Designing an antibody Fv against a Paenibacillus FixH family protein

Target, a FixH family protein from Paenibacillus: MIQVDLVLPTGPVETLQSVPFEARVTQGEEPVADAQEVSFEFRLVGQDEHDLIDANHVENGSYRIDKTFEAEGTYEVTAHVTARGMHVMPKKEIVVGNPGKK

Starting Fv, numbered sequentially along each chain: VH: QVQLVQSGAEVKKPGSSVKVSCKASGGNFEYDIFGWVRQAPGQGLEWVGSVLPILGSTNYARKFQGRVTITADKSSNIAYMELTSLRFEDTAVYYCARAIQEELSDTIYPNLGAFDVWGQGTTVTVSS VL: QSALTQPPSASGSPGQSVTISCTGTYNDGGDLLFVSWYQQHAGKVPKLMIFEDSKRPSGVPDRFSGSKSGNTASLTVSGLQAEDEADYYCSSYDLSLRATVFGGGTKLTVL

Computed backbone of the complex, before any changes:
């Protein structure tokens, strides 16, 4: 089985900033540097639209992208990883800006 | 519960093309993997290819490369398989199928090669 | 050609156990990957009985069990019943081809 650790940025996330996202892909203790496909999906909660960003391998099984958010809100972030005969898609939420303030 | 309903039987001439549809209901179409498996009369199962609708990613069996196109329309929840340059040996029942999913914590694990939901099949007859 | 070899037939009496083998003949000599087993009654669509070598989908009775060792997988049907009479197919995933491969099938007869 492959494991995918979807790594979110630390600290507050604001609109109109370049924000890094990372997927760390391993099988057992070994890094998976040869994933067939890695793509990040961003979906604003309450919307049907999503943004897909393909990621490149950087090092040691790490796949990275930079994302700029144009709207405040809670986003679902899904890392789509195809490797070793598997497709794995961990999902996390991230808050951009201060949606609850309004 | 997921259900797959396929288009009706087709009779085609050699050299022509066929496009089979597979309407999915009851699931989360974008995040499923759909495969196409065929079975010639009296023969075994043969994988044709698969699609992941969210990414549009496809894989095809080598013998069909260049003749098959598998697509997914997320707006209608329909997967398609088009096979061109038809030959007599393409006569078969063509099944669409959905890959089984597992959920562990906050991660969904579709299995690329294990199909748990099957359409009823579409008979394609290639005849002159 | 199929790269997975199954016996063309198998048989057993009610209440007995039957084991169907599935052997890889891939040129890389590696272990089978993600073995699945399908049951198909005459005129019916295939049904997934085993996936990921030994896991059972919901609704499949535990008298169906799968195992794998190296390049050989096995489906064991214990407590054999008349309704188990069907064709059985194994499948495996080939990493280099990025393809699912099916075995040729085994016709199981209940005597």
């Amino acid at each position: 089985m492959i494991q995918v650790d979807l790594v979110l940025p630390t600290g507050p996330v604001e609109t109109l900033q370049s924000v890094p996202f990372e997927a760390r892909v391993t099988q057992g203790e070994e890094p998976v540097a040869d994933a067939q496909e890695v793509s990040f999906e961003f979906r604003l909660v309450g919307q049907d639209e999503h943004d897909l960003i393909d990621a490149n391998h950087v090092e040691n099984g790490s796949y990275r992208i930079d994302k700029t958010f144009e709207a405040e809100g809670t986003y679902e972030v899904t890392a789509h990883v195809t490797a070793r005969g598997m497709h794995v898609m961990p999902k996390k939420e991230i808050v951009v800006g201060n949606p609850g303030k309004k | 519960q997921v259900q797959l309903v396929q288009s009706g039987a087709e009779v085609k001439k050699p050299g022509s093309s066929v496009k089979v549809s597979c309407k999915a209901s009851g699931g989360n179409f974008e995040y499923d993997i759909f495969g196409w498996v065929r079975q010639a009369p009296g023969q075994g199962l043969e994988w044709v290819g698969s699609v992941l609708p969210i990414l549009g990613s496809t894989n095809y069996a080598r013998k069909f490369q260049g003749r098959v196109t598998i697509t997914a329309d997320k707006s209608s929840n329909i997967a398609y398989m088009e096979l061109t340059s038809l030959r007599f040996e393409d006569t078969a029942v063509y099944y669409c199928a959905r890959a089984i999913q597992e959920e562990l914590s906050d991660t969904i694990y579709p299995n690329l090669g294990a199909f748990d939901v099957w359409g009823q099949g579409t008979t394609v007859t290639v005849s002159s | 050609q199929s790269a997975l070899t199954q016996p063309p037939s198998a048989s057993g009496s009610p209440g007995q156990s039957v084991t169907i083998s599935c052997t890889g003949t891939y040129n890389d000599g590696g272990d089978l990957l993600f073995v699945s087993w399908y049951q198909q009654h005459a005129g019916k669509v295939p049904k997934l009985m085993i996936f990921e070598d030994s896991k059972r989908p919901s609704g499949v009775p535990d008298r169906f069990s799968g195992s794998k060792s190296g390049n050989t997988a096995s489906l064991t049907v214990s407590g054999l019943q008349a309704e188990d009479e069907a064709d059985y197919y194994c499948s495996s995933y080939d990493l280099s081809l990025r393809a699912t491969v099916f075995g040729g099938g085994t016709k199981l007869t209940v005597l």

All structures and outcomes here are computational predictions, not measurements.

1. Under heavy-chain I108D, in CDR-H3, the predicted affinity barely moves from that of the parent (the best design so far, here the starting Fv). Isoleucine packs against target M89 and shares a backbone hydrogen bond with it, whereas aspartate only brushes target H87, V88 and M89. The contacts do not explain why this loss costs so little. The parent stays.

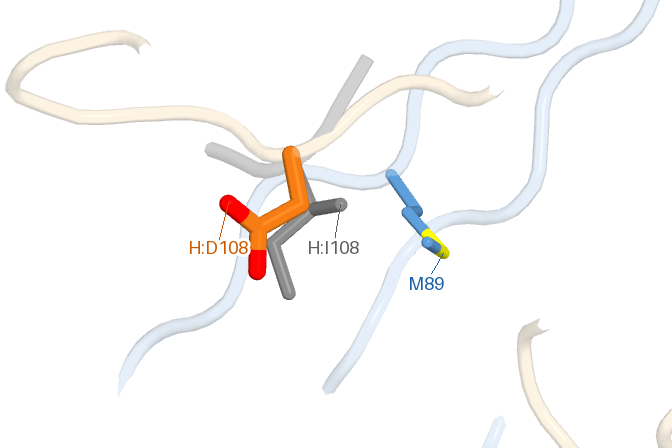
Heavy-chain I108D beside target M89, with the old side chain in gray, the new one in orange and target residues in blue. Dashes in these pictures mark polar contacts in a single prediction; a bond that most other predictions lack is treated as absent in the text.

2. The predicted affinity conferred by light-chain L33I, in CDR-L1, roughly equals the parent's. Leucine only grazes target R84, and isoleucine makes no lasting contact. Exchanging similar hydrophobic side chains at the rim probably leaves little to gain or lose. Leucine is retained.

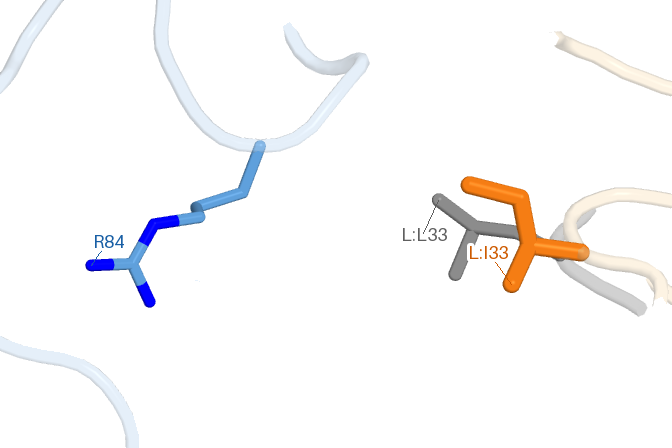
Light-chain L33I beside target R84.

3. The heavy-chain Y31F variant's modelled binding falls far below the parent's. In CDR-H1, tyrosine hydrogen-bonds to target E41 and R43 and packs against E41, H80 and M89. Phenylalanine keeps the ring but lacks the hydroxyl, and the complex can no longer be placed reliably. A wholly nonpolar group may sit poorly beside these charged residues. The change is dropped.

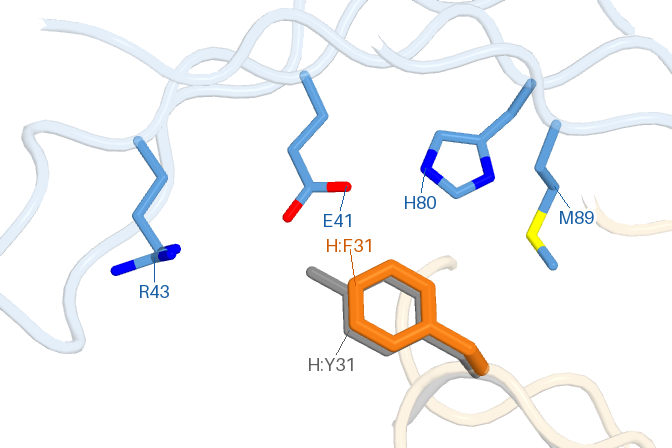
Heavy-chain Y31F with target E41, R43, H80 and M89.

4. Scoring heavy-chain I54R, in CDR-H2, suggests much poorer predicted binding. Isoleucine rests against target E41, H50 and H80, while arginine yields no trustworthy binding arrangement. Although E41 offers an opposite charge, a long, charged side chain plausibly fits badly where a compact hydrophobic one lay. Isoleucine stays.

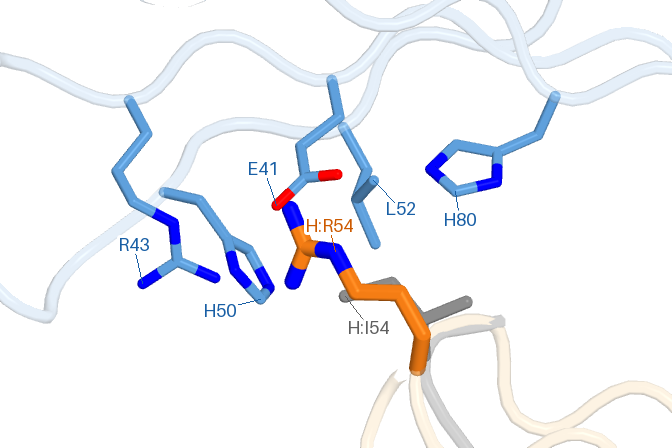
Heavy-chain I54R laid onto the earlier design's pose, with target E41, R43, H50, L52 and H80.

5. In simulations of the complex, the heavy-chain Y31W variant is predicted to bind less favorably than the parent. The Fv also docks differently: tryptophan lies against target V7, L8, P9, P20, F21 and E22, with hydrogen bonding to T10 that involves the backbone. The bulky indole may not fit tyrosine's place beside target E41 and R43. The variant is set aside.

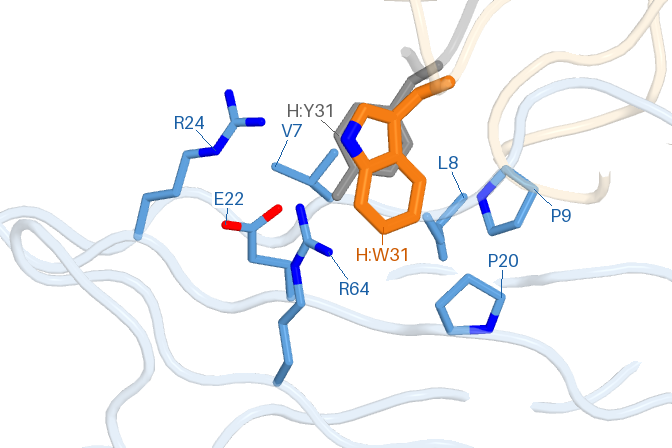
Heavy-chain Y31W with the old binder laid onto the new pose, near target V7, L8, P9, P20, E22, R24 and R64.

6. Under heavy-chain S105G, in CDR-H3, the predicted affinity moves sharply upward. Neither serine nor glycine holds a contact with the target, and the only new feature, heavy-chain E30 near the like-charged target E41, hardly explains a gain. Glycine permits backbone angles that other residues disfavor, so it may help the following loop residues settle against the target. This variant becomes the parent.

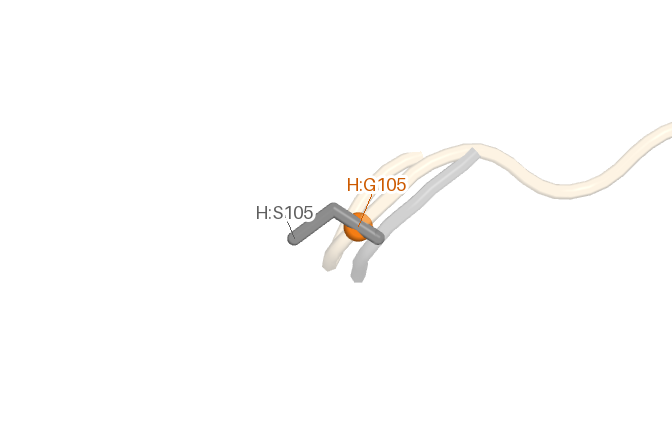
Heavy-chain S105G, with no target residue close enough to be drawn.

7. The predicted affinity conferred by light-chain F34Y, in CDR-L1, is about level with the parent's. Both rings pack on target G85 and M86. Tyrosine adds a hydrogen bond to the backbone of target R84, and heavy-chain Y109 picks up contact with M86. A new hydrogen bond need not pay, since its partners must give up bonds to water. The parent is unchanged.

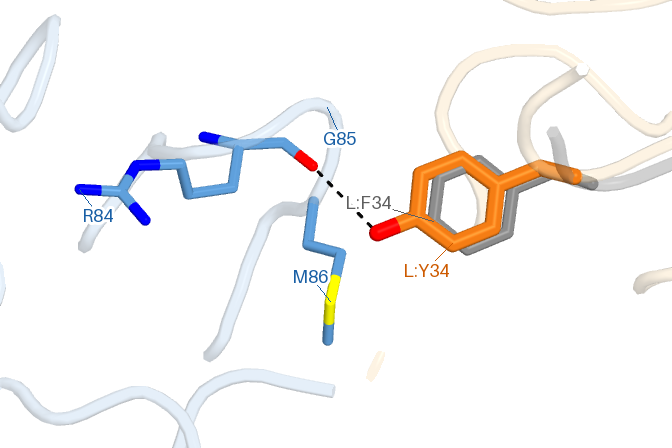
Light-chain F34Y with target R84, G85 and M86.

8. With heavy-chain L55F and light-chain L95I together, modelled binding badly underperforms the parent's. In CDR-H2, phenylalanine keeps leucine's contacts with target L52 and H80 but trades E37 for S39. In CDR-L3, isoleucine touches target G85 as well as R84. Nearby, heavy-chain E30 gains a hydrogen bond to target H50 and heavy-chain I54 reaches target L52, but heavy-chain L52 loses target H87. The larger ring may displace CDR-H2, though either change could be responsible. Neither is kept.

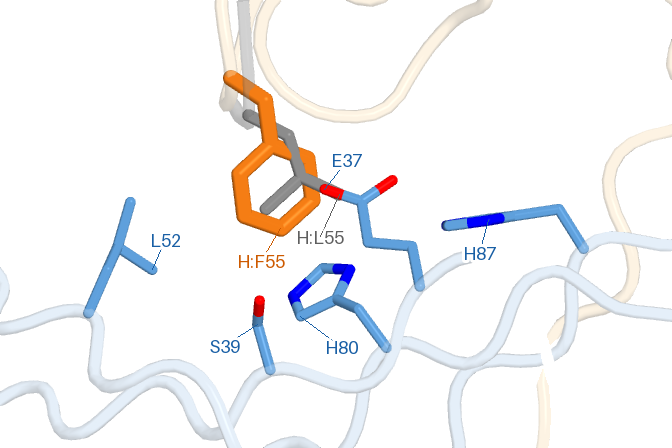
Heavy-chain L55F with target E37, S39, L52, H80 and H87.

9. Scoring heavy-chain P110Y, in CDR-H3, suggests better predicted binding. Both residues pack on target H87 and M89, but tyrosine also forms a backbone hydrogen bond with H87. Proline has no amide hydrogen to donate, so replacing it probably lets the loop pair more fully with this target strand. Consistent with that, heavy-chain L112 gains a backbone bond to target G85. Heavy-chain I33 and Y109 now pack on target H87 and M86 respectively, and heavy-chain E30 is no longer close to target E41. This is the new parent.

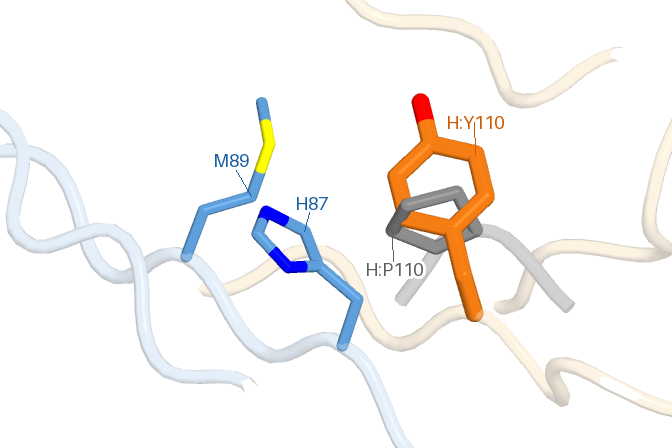
Heavy-chain P110Y with target H87 and M89.

10. In simulations, the heavy-chain Y31Q variant is predicted to bind about as favorably as the parent. Glutamine keeps only the packing on target M89, giving up the hydrogen bonds to E41 and R43, and heavy-chain L55 loses target H80. Those bonds therefore appear dispensable in this parent. Taken with phenylalanine and tryptophan, the result hints that the position prefers a polar tip without excess bulk, although the improved CDR-H3 may also make this parent more forgiving. Tyrosine stays.

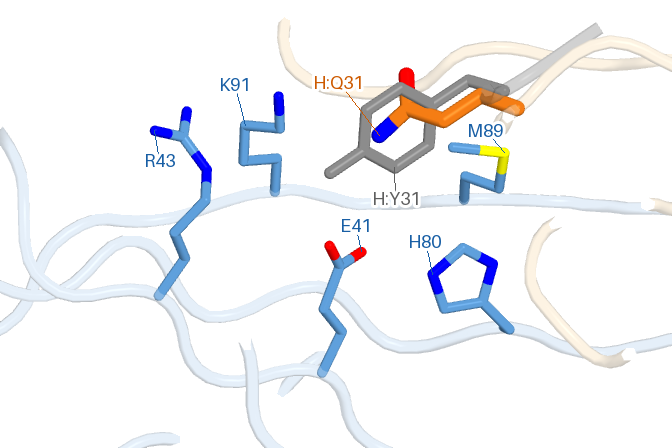
Heavy-chain Y31Q with target E41, R43, H80, M89 and K91.

11. Under light-chain F34Y, now made in the parent carrying heavy-chain G105 and Y110, the predicted affinity is essentially unmoved. Either ring covers target G85 and M86, and this time the hydroxyl forms no bond to R84. Heavy-chain N111 gains packing on target M86 without evident benefit. The change is not adopted here.

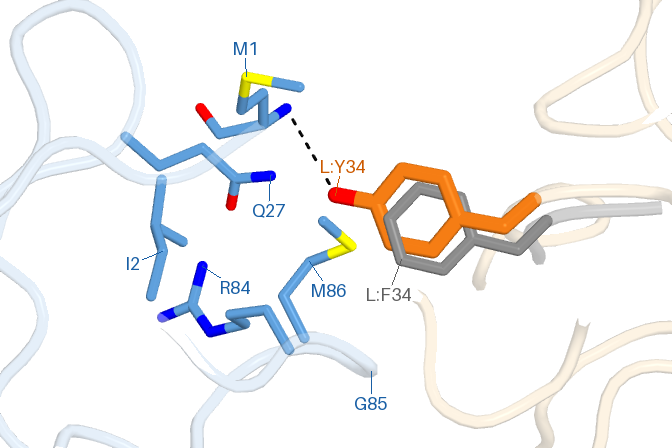
Light-chain F34Y with target M1, I2, Q27, R84, G85 and M86.

12. The predicted affinity conferred by light-chain Y93F, in CDR-L3, approximately matches the parent's. Both side chains lie against target G85. Glycine leaves its backbone accessible to a flat ring, and the hydroxyl appears to add little here. The parent stands.

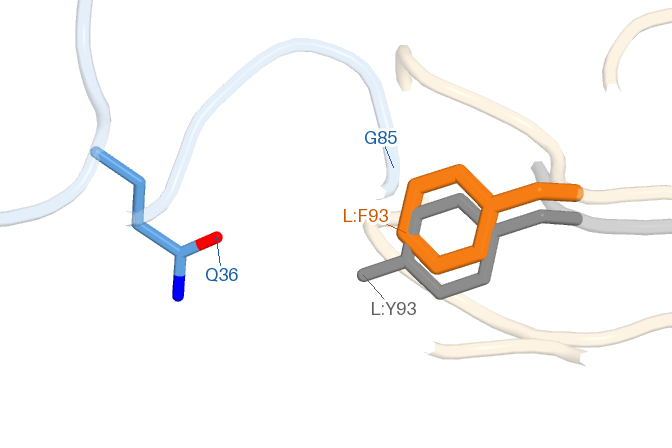
Light-chain Y93F with target Q36 and G85.

13. The variant combining heavy-chain N59K and T107D underperforms the parent in modelled binding. In CDR-H2, lysine only skims target Q36, as asparagine does in this parent. In CDR-H3, aspartate loses threonine's packing on target P90, and the flanking heavy-chain D106 and I108 lose their backbone bonds to target K91 and M89. Heavy-chain L55 gains target S39. Weakened strand pairing is a plausible cause, but neither change is tested alone. Both are discarded.

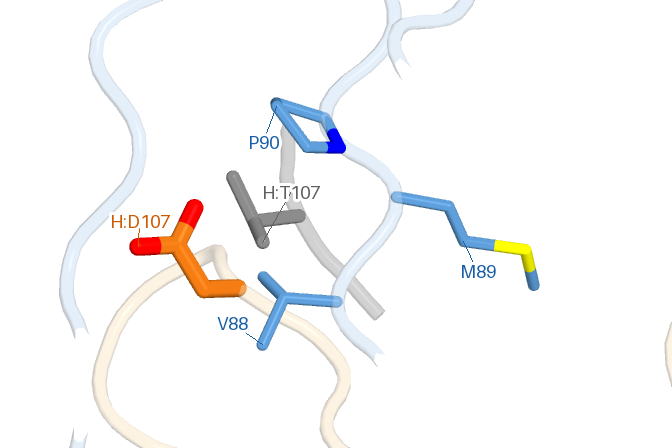
Heavy-chain T107D with target V88, M89 and P90.

14. Scoring heavy-chain I100T with heavy-chain L112N, both in CDR-H3, suggests poorer predicted binding. Position 100 has no stable target contact either way. Asparagine at 112 keeps the packing and backbone bond with target G85 but loses M86, while heavy-chain L55 gains target S39 and light-chain Y93 gains target R84. A polar amide may be a poor substitute for leucine against methionine, though T100 could also alter the loop's support. The parent remains.

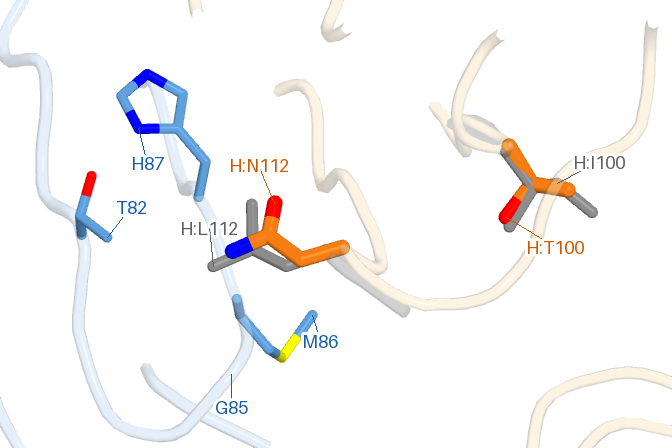
Heavy-chain L112N and I100T with target T82, G85, M86 and H87.

15. In simulations, the heavy-chain Y109D variant is predicted to bind less favorably than the parent. This CDR-H3 tyrosine spans target M1, M86 and V88, and the shorter aspartate reaches only M86 and V88. The change probably costs both nonpolar coverage and the removal of water from a charge that finds no partner on this patch. Tyrosine is kept.

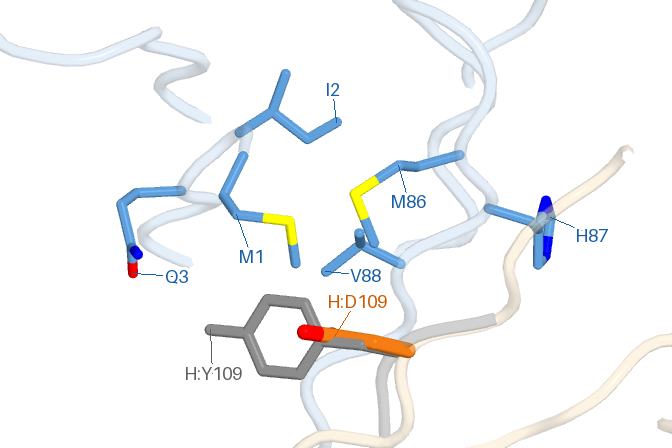
Heavy-chain Y109D with target M1, I2, Q3, M86, H87 and V88.

16. Under heavy-chain E30I, in CDR-H1, the predicted affinity hardly shifts. Glutamate forms a salt bridge with target R43, whereas isoleucine has no persistent contact. Salt bridges open to water often contribute little, which may be the case here. Glutamate stays.

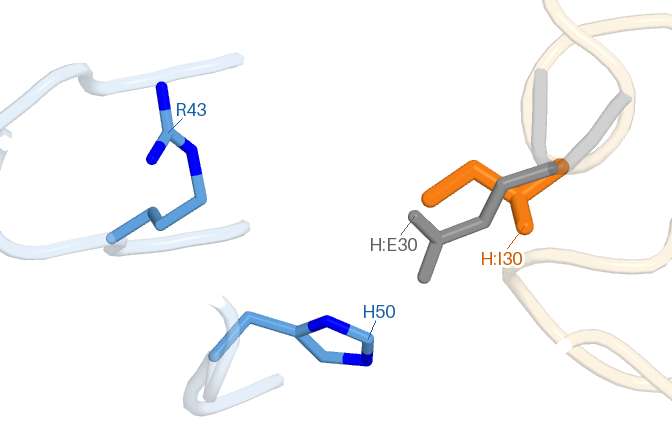
Heavy-chain E30I with target R43 and H50.

17. The predicted affinity conferred by heavy-chain Y110I with light-chain F34Y exceeds the parent's. Isoleucine preserves the backbone bond to target H87 and the packing on H87 and M89, while light-chain Y34 still covers target G85 and M86. Heavy-chain L55 gains target S39, and heavy-chain N111 gains target M86. Since F34Y alone is neutral in this same parent, the gain points to Y110I or to the combination. Isoleucine is beta-branched and favors extended backbones, which may suit pairing with a strand. Both changes are carried forward.

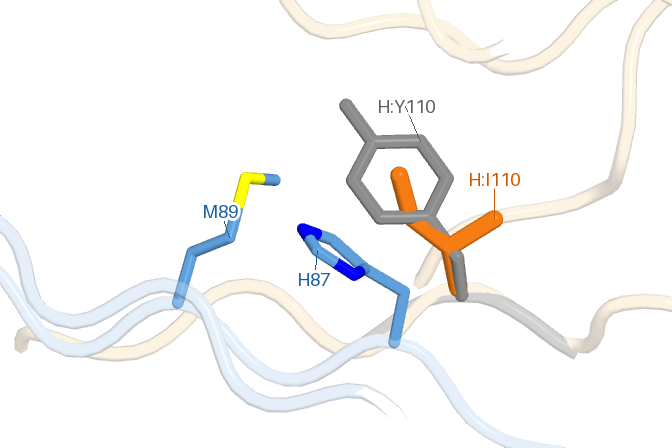
Heavy-chain Y110I with target H87 and M89.

The best design overall is variant 17, which differs from the start by heavy-chain S105G and P110I and light-chain F34Y. It is predicted to bind far better than the starting Fv, and its interface is modelled with confidence.

Final Fv: VH: QVQLVQSGAEVKKPGSSVKVSCKASGGNFEYDIFGWVRQAPGQGLEWVGSVLPILGSTNYARKFQGRVTITADKSSNIAYMELTSLRFEDTAVYYCARAIQEELGDTIYINLGAFDVWGQGTTVTVSS VL: QSALTQPPSASGSPGQSVTISCTGTYNDGGDLLYVSWYQQHAGKVPKLMIFEDSKRPSGVPDRFSGSKSGNTASLTVSGLQAEDEADYYCSSYDLSLRATVFGGGTKLTVL

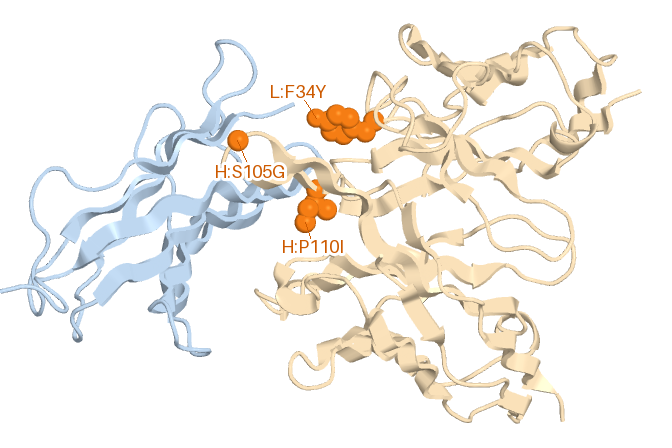
The final complex, with the target in pale blue, the binder in pale orange and the side chains that differ from the start as orange spheres.

Against this target, the predictions favor a CDR-H3 that runs along G85 to K91, with backbone bonds from heavy-chain positions 106, 108, 110 and 112 to target K91, M89, H87 and G85 respectively. They favor glycine at heavy-chain 105 and a hydrophobic residue with a free backbone amide at 110, with isoleucine in the best design. A large ring at heavy-chain 109 suits target M1, M86 and V88. Heavy-chain T107 and L112 are worth keeping, though the evidence comes only from paired changes.

Around target E41 and H80, the predictions favor compact hydrophobic residues at heavy-chain 54 and, less certainly, 55, with tyrosine or glutamine at 31. Over target G85, either phenylalanine or tyrosine serves at light-chain 34 and 93. Heavy-chain 30 and 108 and light-chain 33 each tolerate the substitution tried.

The predictions argue against proline at heavy-chain 110, aspartate at 109, arginine at 54, and phenylalanine or tryptophan at 31. Overall, they favor improving how CDR-H3 fits the target strand over adding polar contacts at the rim.